# Recognition of a helix-turn-helix protein by a nanobody

The target was a helix-turn-helix DNA binding domain protein from Fromanvirus. The site was a largely helical surface where hydrophobic side chains lay among glutamates.

Target sequence: MTAMLDVRPRARSTDPEASHDAAARLSTADTHCRALLEAFAVVAPEALTDVEAAELIGMDRVEAGRRGADLRAKGLIRWVLDRESGKPVRRYMESTGRRCGISKVTEQGLAFLAS

Starting nanobody: EVQLLESGGGLVQAGDSLRLSCAASGRTSNVKSTGWFRQAPGKEREFVAAIVLITDKTYYADSVKGRFTISRDNAKNTVYLQMNSLKPEDTAIYYCAAFRTYRDYEDDAYPFYLYWGQGTQVTVSS

The two are predicted to dock like this:
């Protein structure tokens, strides 16, 4: 089940017009981060490249690369590392002709979706 | 407002085949992918297979690769899961799910949705 983020943070009443406008919308990047995180979560324990997750949910590949980086920086998804070398495992992507790292949702990412 | 209806489940013996169907209705024009998931008693729901509807690119869990095939019929808004060489460990309720986005307008949009069907039981006896 996918739930949209609450697009209206609960702001204190200090300047109603300005606070209302600033809290009226969740940023597009945060919404896309949650959507991409959902894609990684629903396929768990399988890993995906950012491109694969993007294709599943219809997100632009460039946007998905940016949001995937954000999710990793927040610890919500994590590179799958080769046990012996410690380097990221990469998957060849026929659609792009590139080798791309694969990621899995973390416990923190699952907890974020559950809250 | 997408409704998904699974069908084709049943009781079969190990080694048999079944074909599941997922019929979509409602506002289906923006559904980007359809997938199959399953949940066995006492276990968490797990991914089985998915298809990207524009490209027909398919994805499979390692546990079903080579045995299951996902496909679609665009004219019927229906996605299929052909399950061959069934094993007792494939016993589960199978759910169809769809990802849909509304990118065109802020007022109509929650960008990325996942819709679920109600499930169909597959039981594989040894």
């Amino acid at each position: 089940m996918t739930a949209m983020l609450d697009v209206r943070p609960r702001a204190r009443s200090t300047d109603p017009e300005a606070s209302h406008d600033a809290a009226a919308r969740l940023s597009t990047a945060d919404t896309h981060c949650r959507a991409l995180l959902e894609a990684f979560a629903v396929v768990a324990p399988e890993a995906l490249t950012d491109v694969e997750a993007a294709e599943l949910i219809g997100m632009d590949r460039v946007e998905a690369g940016r949001r995937g980086a954000d999710l990793r920086a927040k610890g919500l998804i994590r590179w799958v590392l080769d046990r012996e070398s410690g380097k990221p495992v990469r998957r060849y992507m026929e659609s792009t002709g590139r080798r791309c790292g694969i990621s899995k949702v973390t416990e923190q990412g699952l907890a974020f979706l559950a809250s | 407002e997408v409704q998904l209806l699974e069908s084709g489940g049943g009781l079969v013996q190990a080694g048999d085949s079944l074909r599941l169907s997922c019929a979509a209705s409602g506002r289906t024009s923006n559904v980007k992918s359809t997938g199959w998931f399953r949940q066995a008693p006492g276990k968490e729901r797990e991914f089985v297979a998915a298809i990207v509807l524009i490209t027909d690119k398919t994805y499979y869990a390692d546990s079903v690769k080579g045995r299951f095939t996902i496909s679609r019929d665009n004219a019927k808004n229906t996605v299929y899961l052909q399950m061959n060489s069934l094993k007792p460990e494939d016993t589960a309720i199978y759910y169809c799910a769809a990802f849909r986005t509304y990118r065109d307008y802020e007022d109509d949009a929650y960008p990325f949705y996942l819709y679920w069907g109600q499930g169909t039981q597959v039981t594989v006896s040894s």

Every structure and binding outcome described here was computed, and none was measured. Numbering runs sequentially along each chain, without an antibody scheme, and residues belong to the nanobody unless assigned to the target.

At the start, framework F37 and F47 rested on target V42 and V43, while the three binding loops (CDRs) gathered around target E55, L56 and I57. Each mutant was made from, and compared with, the best design so far, called the current lead.

## The far end of CDR3

L114->Y replaced a leucine that grazed target M1 and T2. The mutant was predicted to bind worse. Tyrosine hydrogen-bonded to target E38 and lay against target V42, but the nanobody shifted, suggesting that accommodating the ring cost more than these contacts repaid.

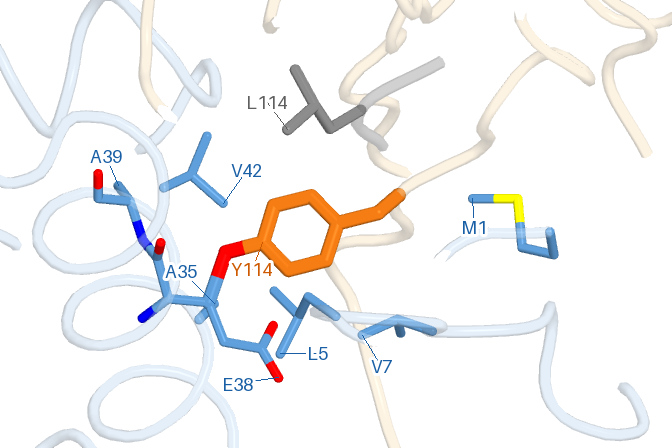
L114->Y, with the old side chain gray, the new one orange, and target residues including E38 and V42 blue. In every panel, a dashed line is a polar contact in that particular model; the discussion ignores those that don't recur across predictions.

D107->T changed an aspartate with no steady target contact. This edit was predicted to improve binding greatly and gave the new current lead. Threonine only brushed target M1 and T28, but in the shifted pose T101 met target I57 and the Y110 backbone hydrogen-bonded to target T31. The benefit was probably indirect, with lost charge or added branching letting the loop settle differently.

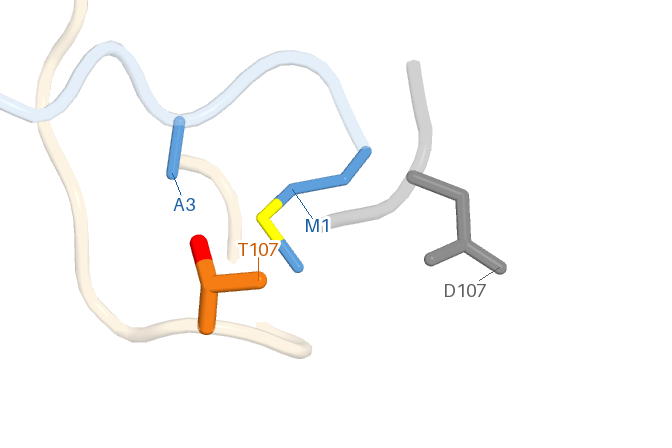
D107->T near target M1 and A3, with the old binder laid onto the new pose.

F112->L removed a ring seated against target A35, E38 and I57. The result was expected to be a far weaker binder. Leucine lost target A35, the pose moved, and R103 and D108 released target H32. The larger side chain may have been needed to hold CDR3 in place.

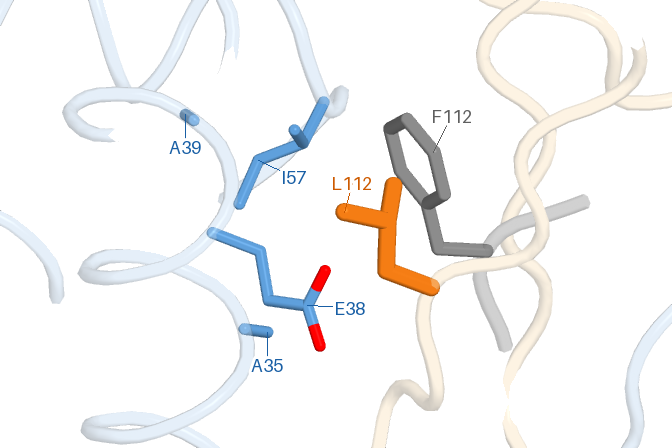
F112->L beside target A35, E38, A39 and I57.

Y110->F, Y113->S and L114->I came together. Y110 had lain against target H32, A35 and M59 and hydrogen-bonded to the target backbone at I57 through M59. Y113 had touched target T2 and M4, and L114 had grazed target V42. Predicted binding was about the same, and the edits were not kept. F110 retained the packing, S113 lost contact, I114 stayed peripheral, and T101 gained a hydrogen bond to target I57. The Y110 hydroxyl thus appeared dispensable.

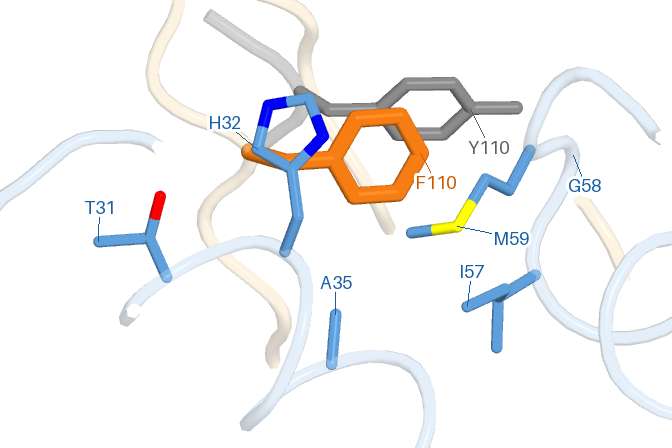
Y110->F among target T31, H32, A35, I57, G58 and M59.

Y102->D, D104->E and T107->N altered peripheral residues: Y102 skimmed target T2, T107 skimmed target M1 and T28, and D104 had no steady partner. The combination was inferior by the score. None of the replacements held a contact, and the two interactions gained with D107->T disappeared. Losing threonine was a plausible cause, though it was not tested alone.

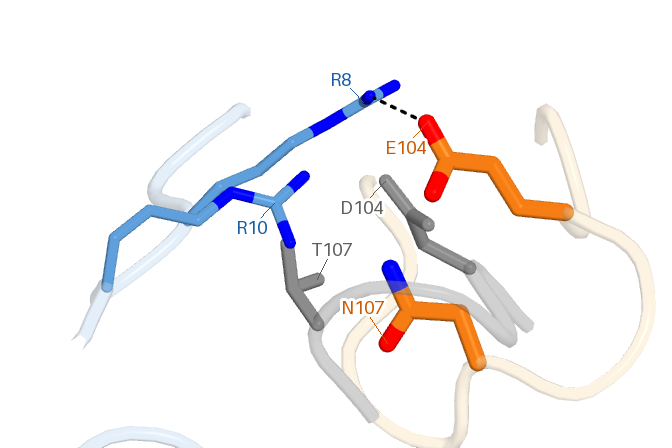
T107->N and D104->E with target R8 and R10, the old binder laid onto the new pose.

## The acidic edge and the neighboring hydrophobic patch

In CDR2, K57->Y replaced a lysine that formed salt bridges with target E52 and E55. It was predicted to impair binding severely. Tyrosine lay against target S95 instead, and neighboring V52 and Y59 lost contacts as the pose changed. The paired glutamates seemed to call for a positive partner.

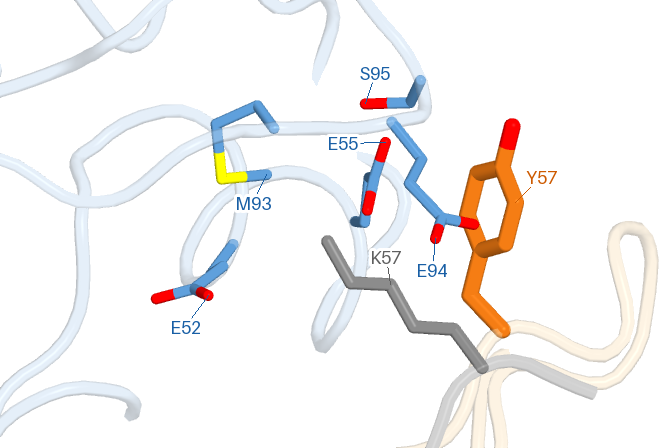
K57->Y with target E52, E55 and S95.

Y110->I exchanged the ring spanning target H32, A35 and M59 for a branched aliphatic group. This mutant was predicted to bind far worse. Isoleucine reached only target H32. Since phenylalanine had been tolerated, the likely requirement was an aromatic ring long enough to bridge the patch.

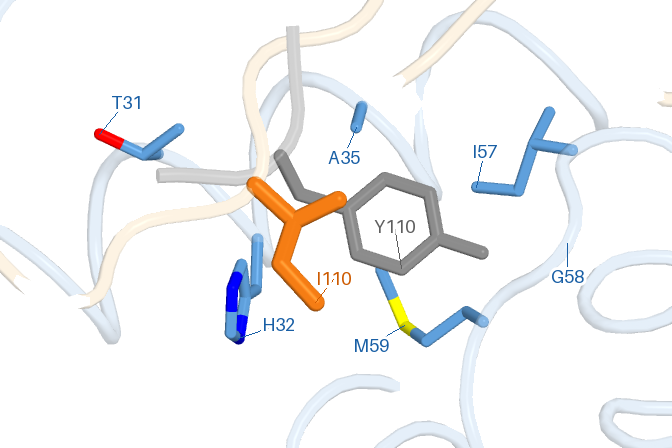
Y110->I beside target H32, A35, I57 and M59.

T101->I, D108->T and A109->Y were combined. T101 had rested on target I57, the D108 backbone had hydrogen-bonded to target H32, and A109 had brushed target T28, T31 and H32. By the score, the mutant was far inferior. I101 kept its partner and Y109 found target R10, but the backbone bonds to target T31 and H32 vanished. The loop was apparently unseated, though no single edit could be blamed.

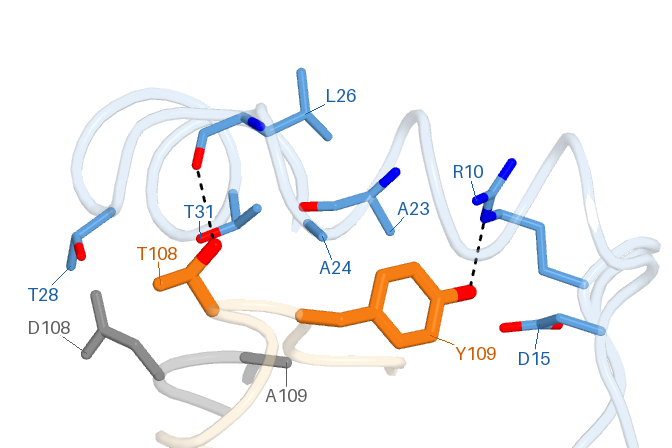
A109->Y and D108->T near target R10, T28 and T31, with the old binder laid onto the new pose.

F99->Y, Y102->S and D104->T changed a ring on target V42, a light contact with target T2 and an unengaged aspartate, respectively. A much weaker binder was expected. Y99 moved to target I57, the other two held no contact, and K57 lost its salt bridge to target E55. A hydroxyl may have suited the hydrophobic patch poorly, but the accompanying edits left that uncertain.

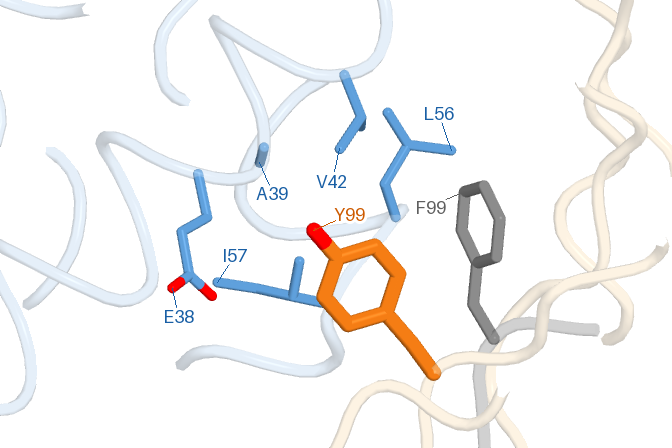
F99->Y among target E38, V42, L56 and I57.

S33->E, R103->K and L114->W spanned two loops. S33 in CDR1 had hydrogen-bonded to the backbone of target L56, R103 had engaged target H32 and E63, and L114 had grazed target V42. The mutant was predicted to bind far worse. No reliable pose emerged, so contacts could not explain why. Glutamate near an acidic surface and another bulky ring at 114 were both suspects.

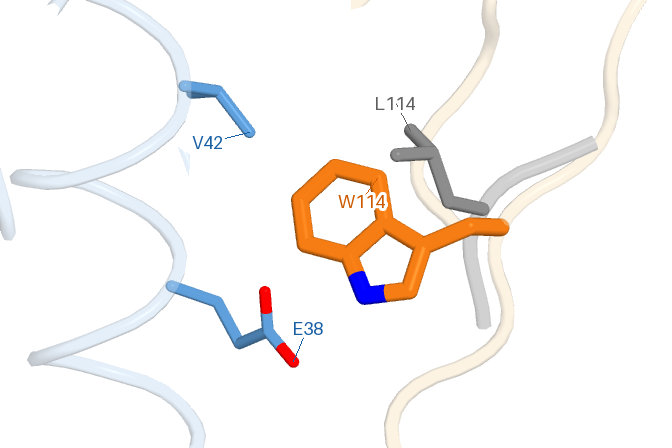
L114->W near target E38 and V42, with the mutant laid onto the earlier design's pose.

## CDR3 and the rim of the site

I54->R, Y110->F and P111->Y followed. I54 in CDR2 had no steady partner, Y110 bridged target H32 and M59, and P111 barely reached target T2. This mutant was predicted to bind better and became the current lead, carrying all three edits forward. Y111 lay against target H20, A23 and T31, F110 covered target H32, A35 and I57 through M59, and R54 remained unengaged. In the shifted pose, the T107 backbone also hydrogen-bonded to target T28. The added surface at 111 offered a likely explanation, although no mutant isolated it.

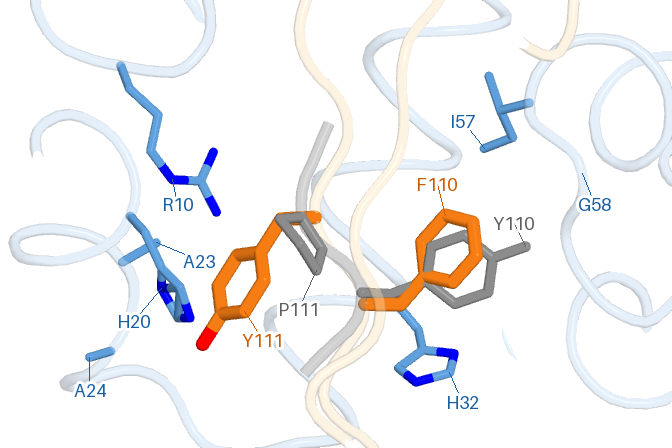
Y110->F and P111->Y with target H20, A23, H32 and I57, the old binder laid onto the new pose.

D104->N neutralized an aspartate that now skimmed target H20. Predicted binding hardly changed, and the current lead stood. Asparagine held no contact, suggesting that this charge mattered little.

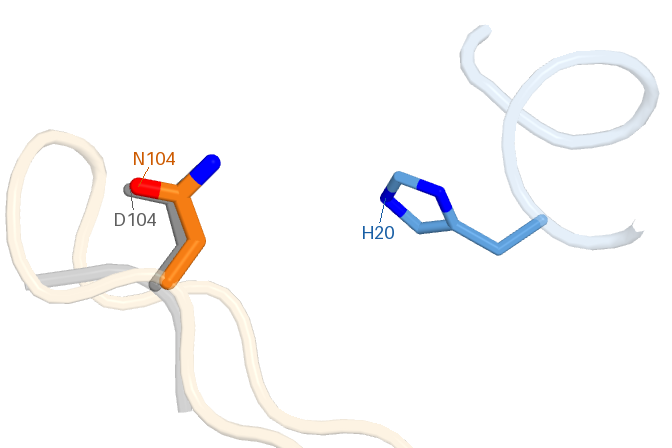
D104->N near target H20.

R100->H replaced an arginine in faint contact with target P16. The mutant was about level by the score and was not adopted. Histidine had no steady partner, while T101 traded packing for a hydrogen bond at target I57. The arginine had probably contributed little.

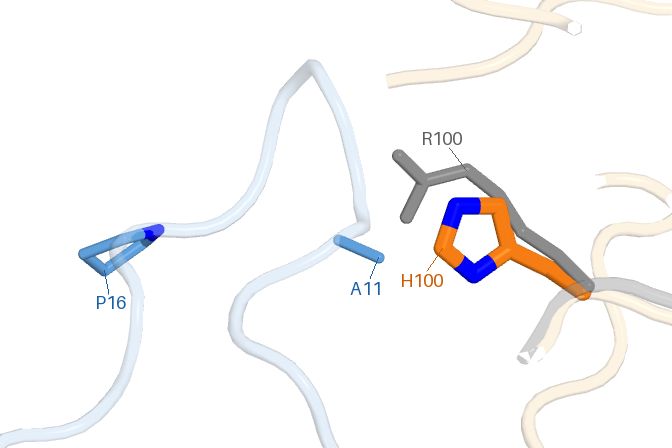
R100->H near target A11 and P16.

## Aromatic side chains across the interface

F112->D put a carboxylate in place of the ring covering target A35, E38, V42 and I57. Binding was predicted to be greatly impaired. Aspartate retained only target A35. Repulsion from target E38 may have contributed, but the earlier leucine result pointed to loss of the ring as a shared cause.

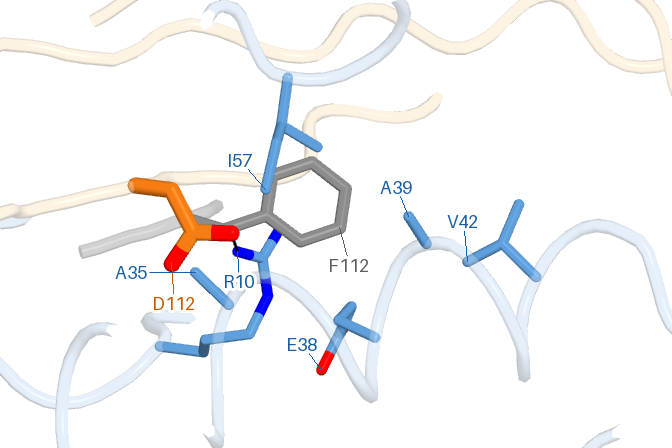
F112->D among target A35, E38, V42 and I57.

Y59->S, F99->L and Y111->H changed three rings. Y59 had touched target L48, E52 and L56 and hydrogen-bonded to target E55. F99 had covered target V42 and L56, and Y111 had met target H20, A23 and T31. The mutant was expected to be a far weaker binder. It could not be placed with confidence, perhaps because so much packing surface was removed at once.

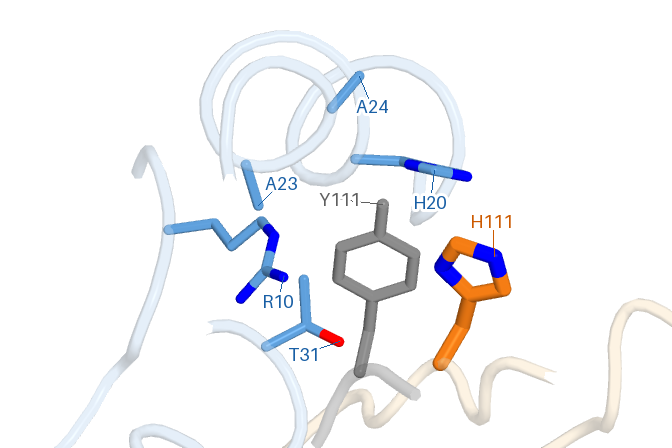
Y111->H near target H20, A23 and T31, with the mutant laid onto the earlier design's pose.

Y59->D changed only the tyrosine lying across target L48, E52, E55 and L56. The mutant was predicted to bind far worse. Aspartate lost those interactions and brought negative charge close to target E52, so lost packing and repulsion probably acted together.

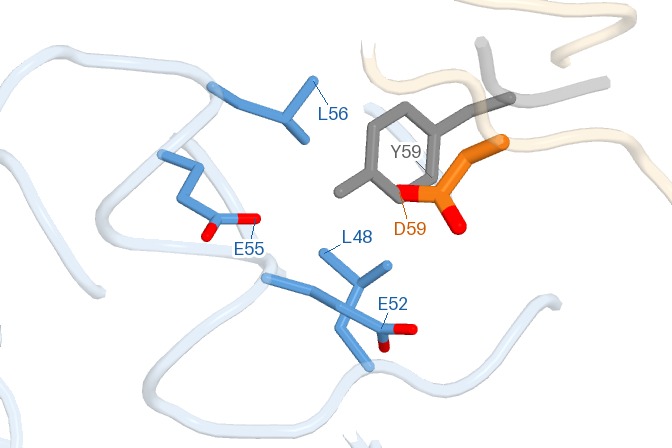
Y59->D beside target L48, E52, E55 and L56.

S33->I, Y102->S and F110->A replaced the serine bonded to target L56, a tyrosine now resting on target H20, and the ring bridging target H32 and M59. The combination was far inferior by the score and gave no trustworthy pose. Loss of the ring at 110 fitted the earlier isoleucine result, though either other edit could have contributed.

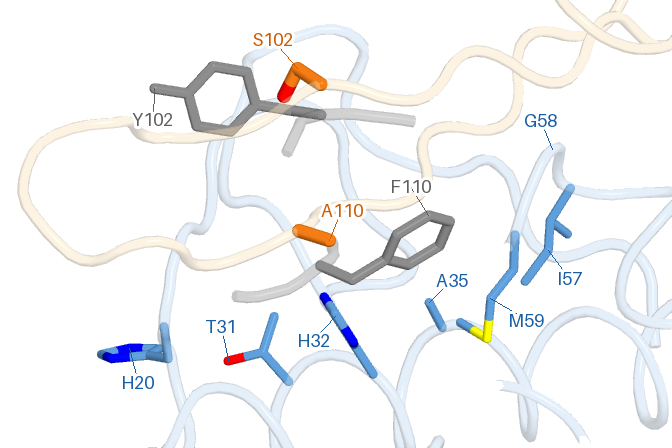
F110->A and Y102->S with target H20, H32, A35 and M59.

Y113->W enlarged a ring that only brushed target P9, P16, S19 and H20. The mutant was predicted to bind about equally well and was not kept. The pose shifted, but tryptophan found no steady partner, as might be expected at a peripheral position.

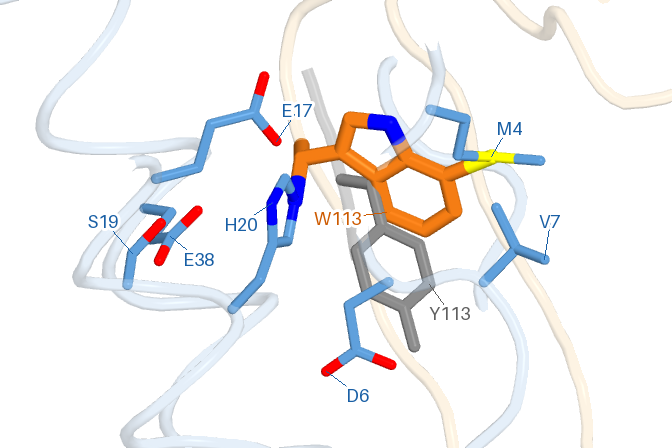
Y113->W with target M4, S19, H20 and E38.

## What the site favors

The best design overall carried D107->T together with I54->R, Y110->F and P111->Y. It was predicted to bind far better than the starting nanobody, with a confidently modelled interface.

Final nanobody: EVQLLESGGGLVQAGDSLRLSCAASGRTSNVKSTGWFRQAPGKEREFVAAIVLRTDKTYYADSVKGRFTISRDNAKNTVYLQMNSLKPEDTAIYYCAAFRTYRDYETDAFYFYLYWGQGTQVTVSS

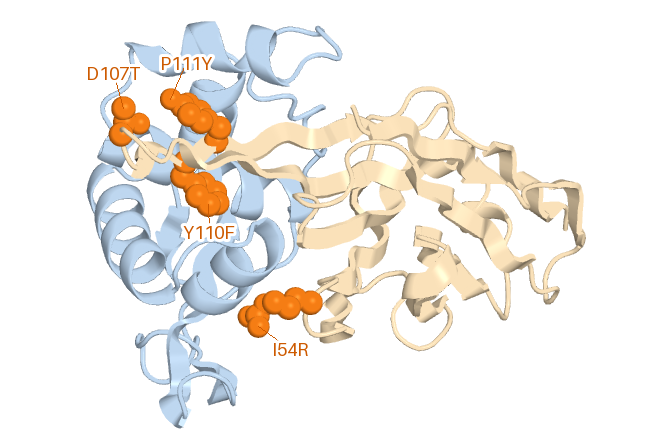
The whole final complex, with the target pale blue, the binder pale orange and side chains that differ from the start as orange spheres.

The predictions favored aromatic rings at nanobody positions 110 and 112, over the patch around target A35 and I57, with phenylalanine or tyrosine serving at 110. At target E52 and E55, they favored positive K57 beside aromatic Y59. Threonine was preferred to aspartate at 107, apparently helping the CDR3 backbone settle along target T31 and H32. Small polar S33, hydrophobic F99 and aromatic Y111 also belonged to the favored interface, though their support came only from combined edits.

The predictions disfavored removing the rings at 59, 110 or 112, placing acids at 59 or 112 near target glutamates, giving up the K57 salt bridges, and putting a bulky aromatic at 114. Positions 100, 104 and 113 tolerated the single edits tried, with no predicted gain.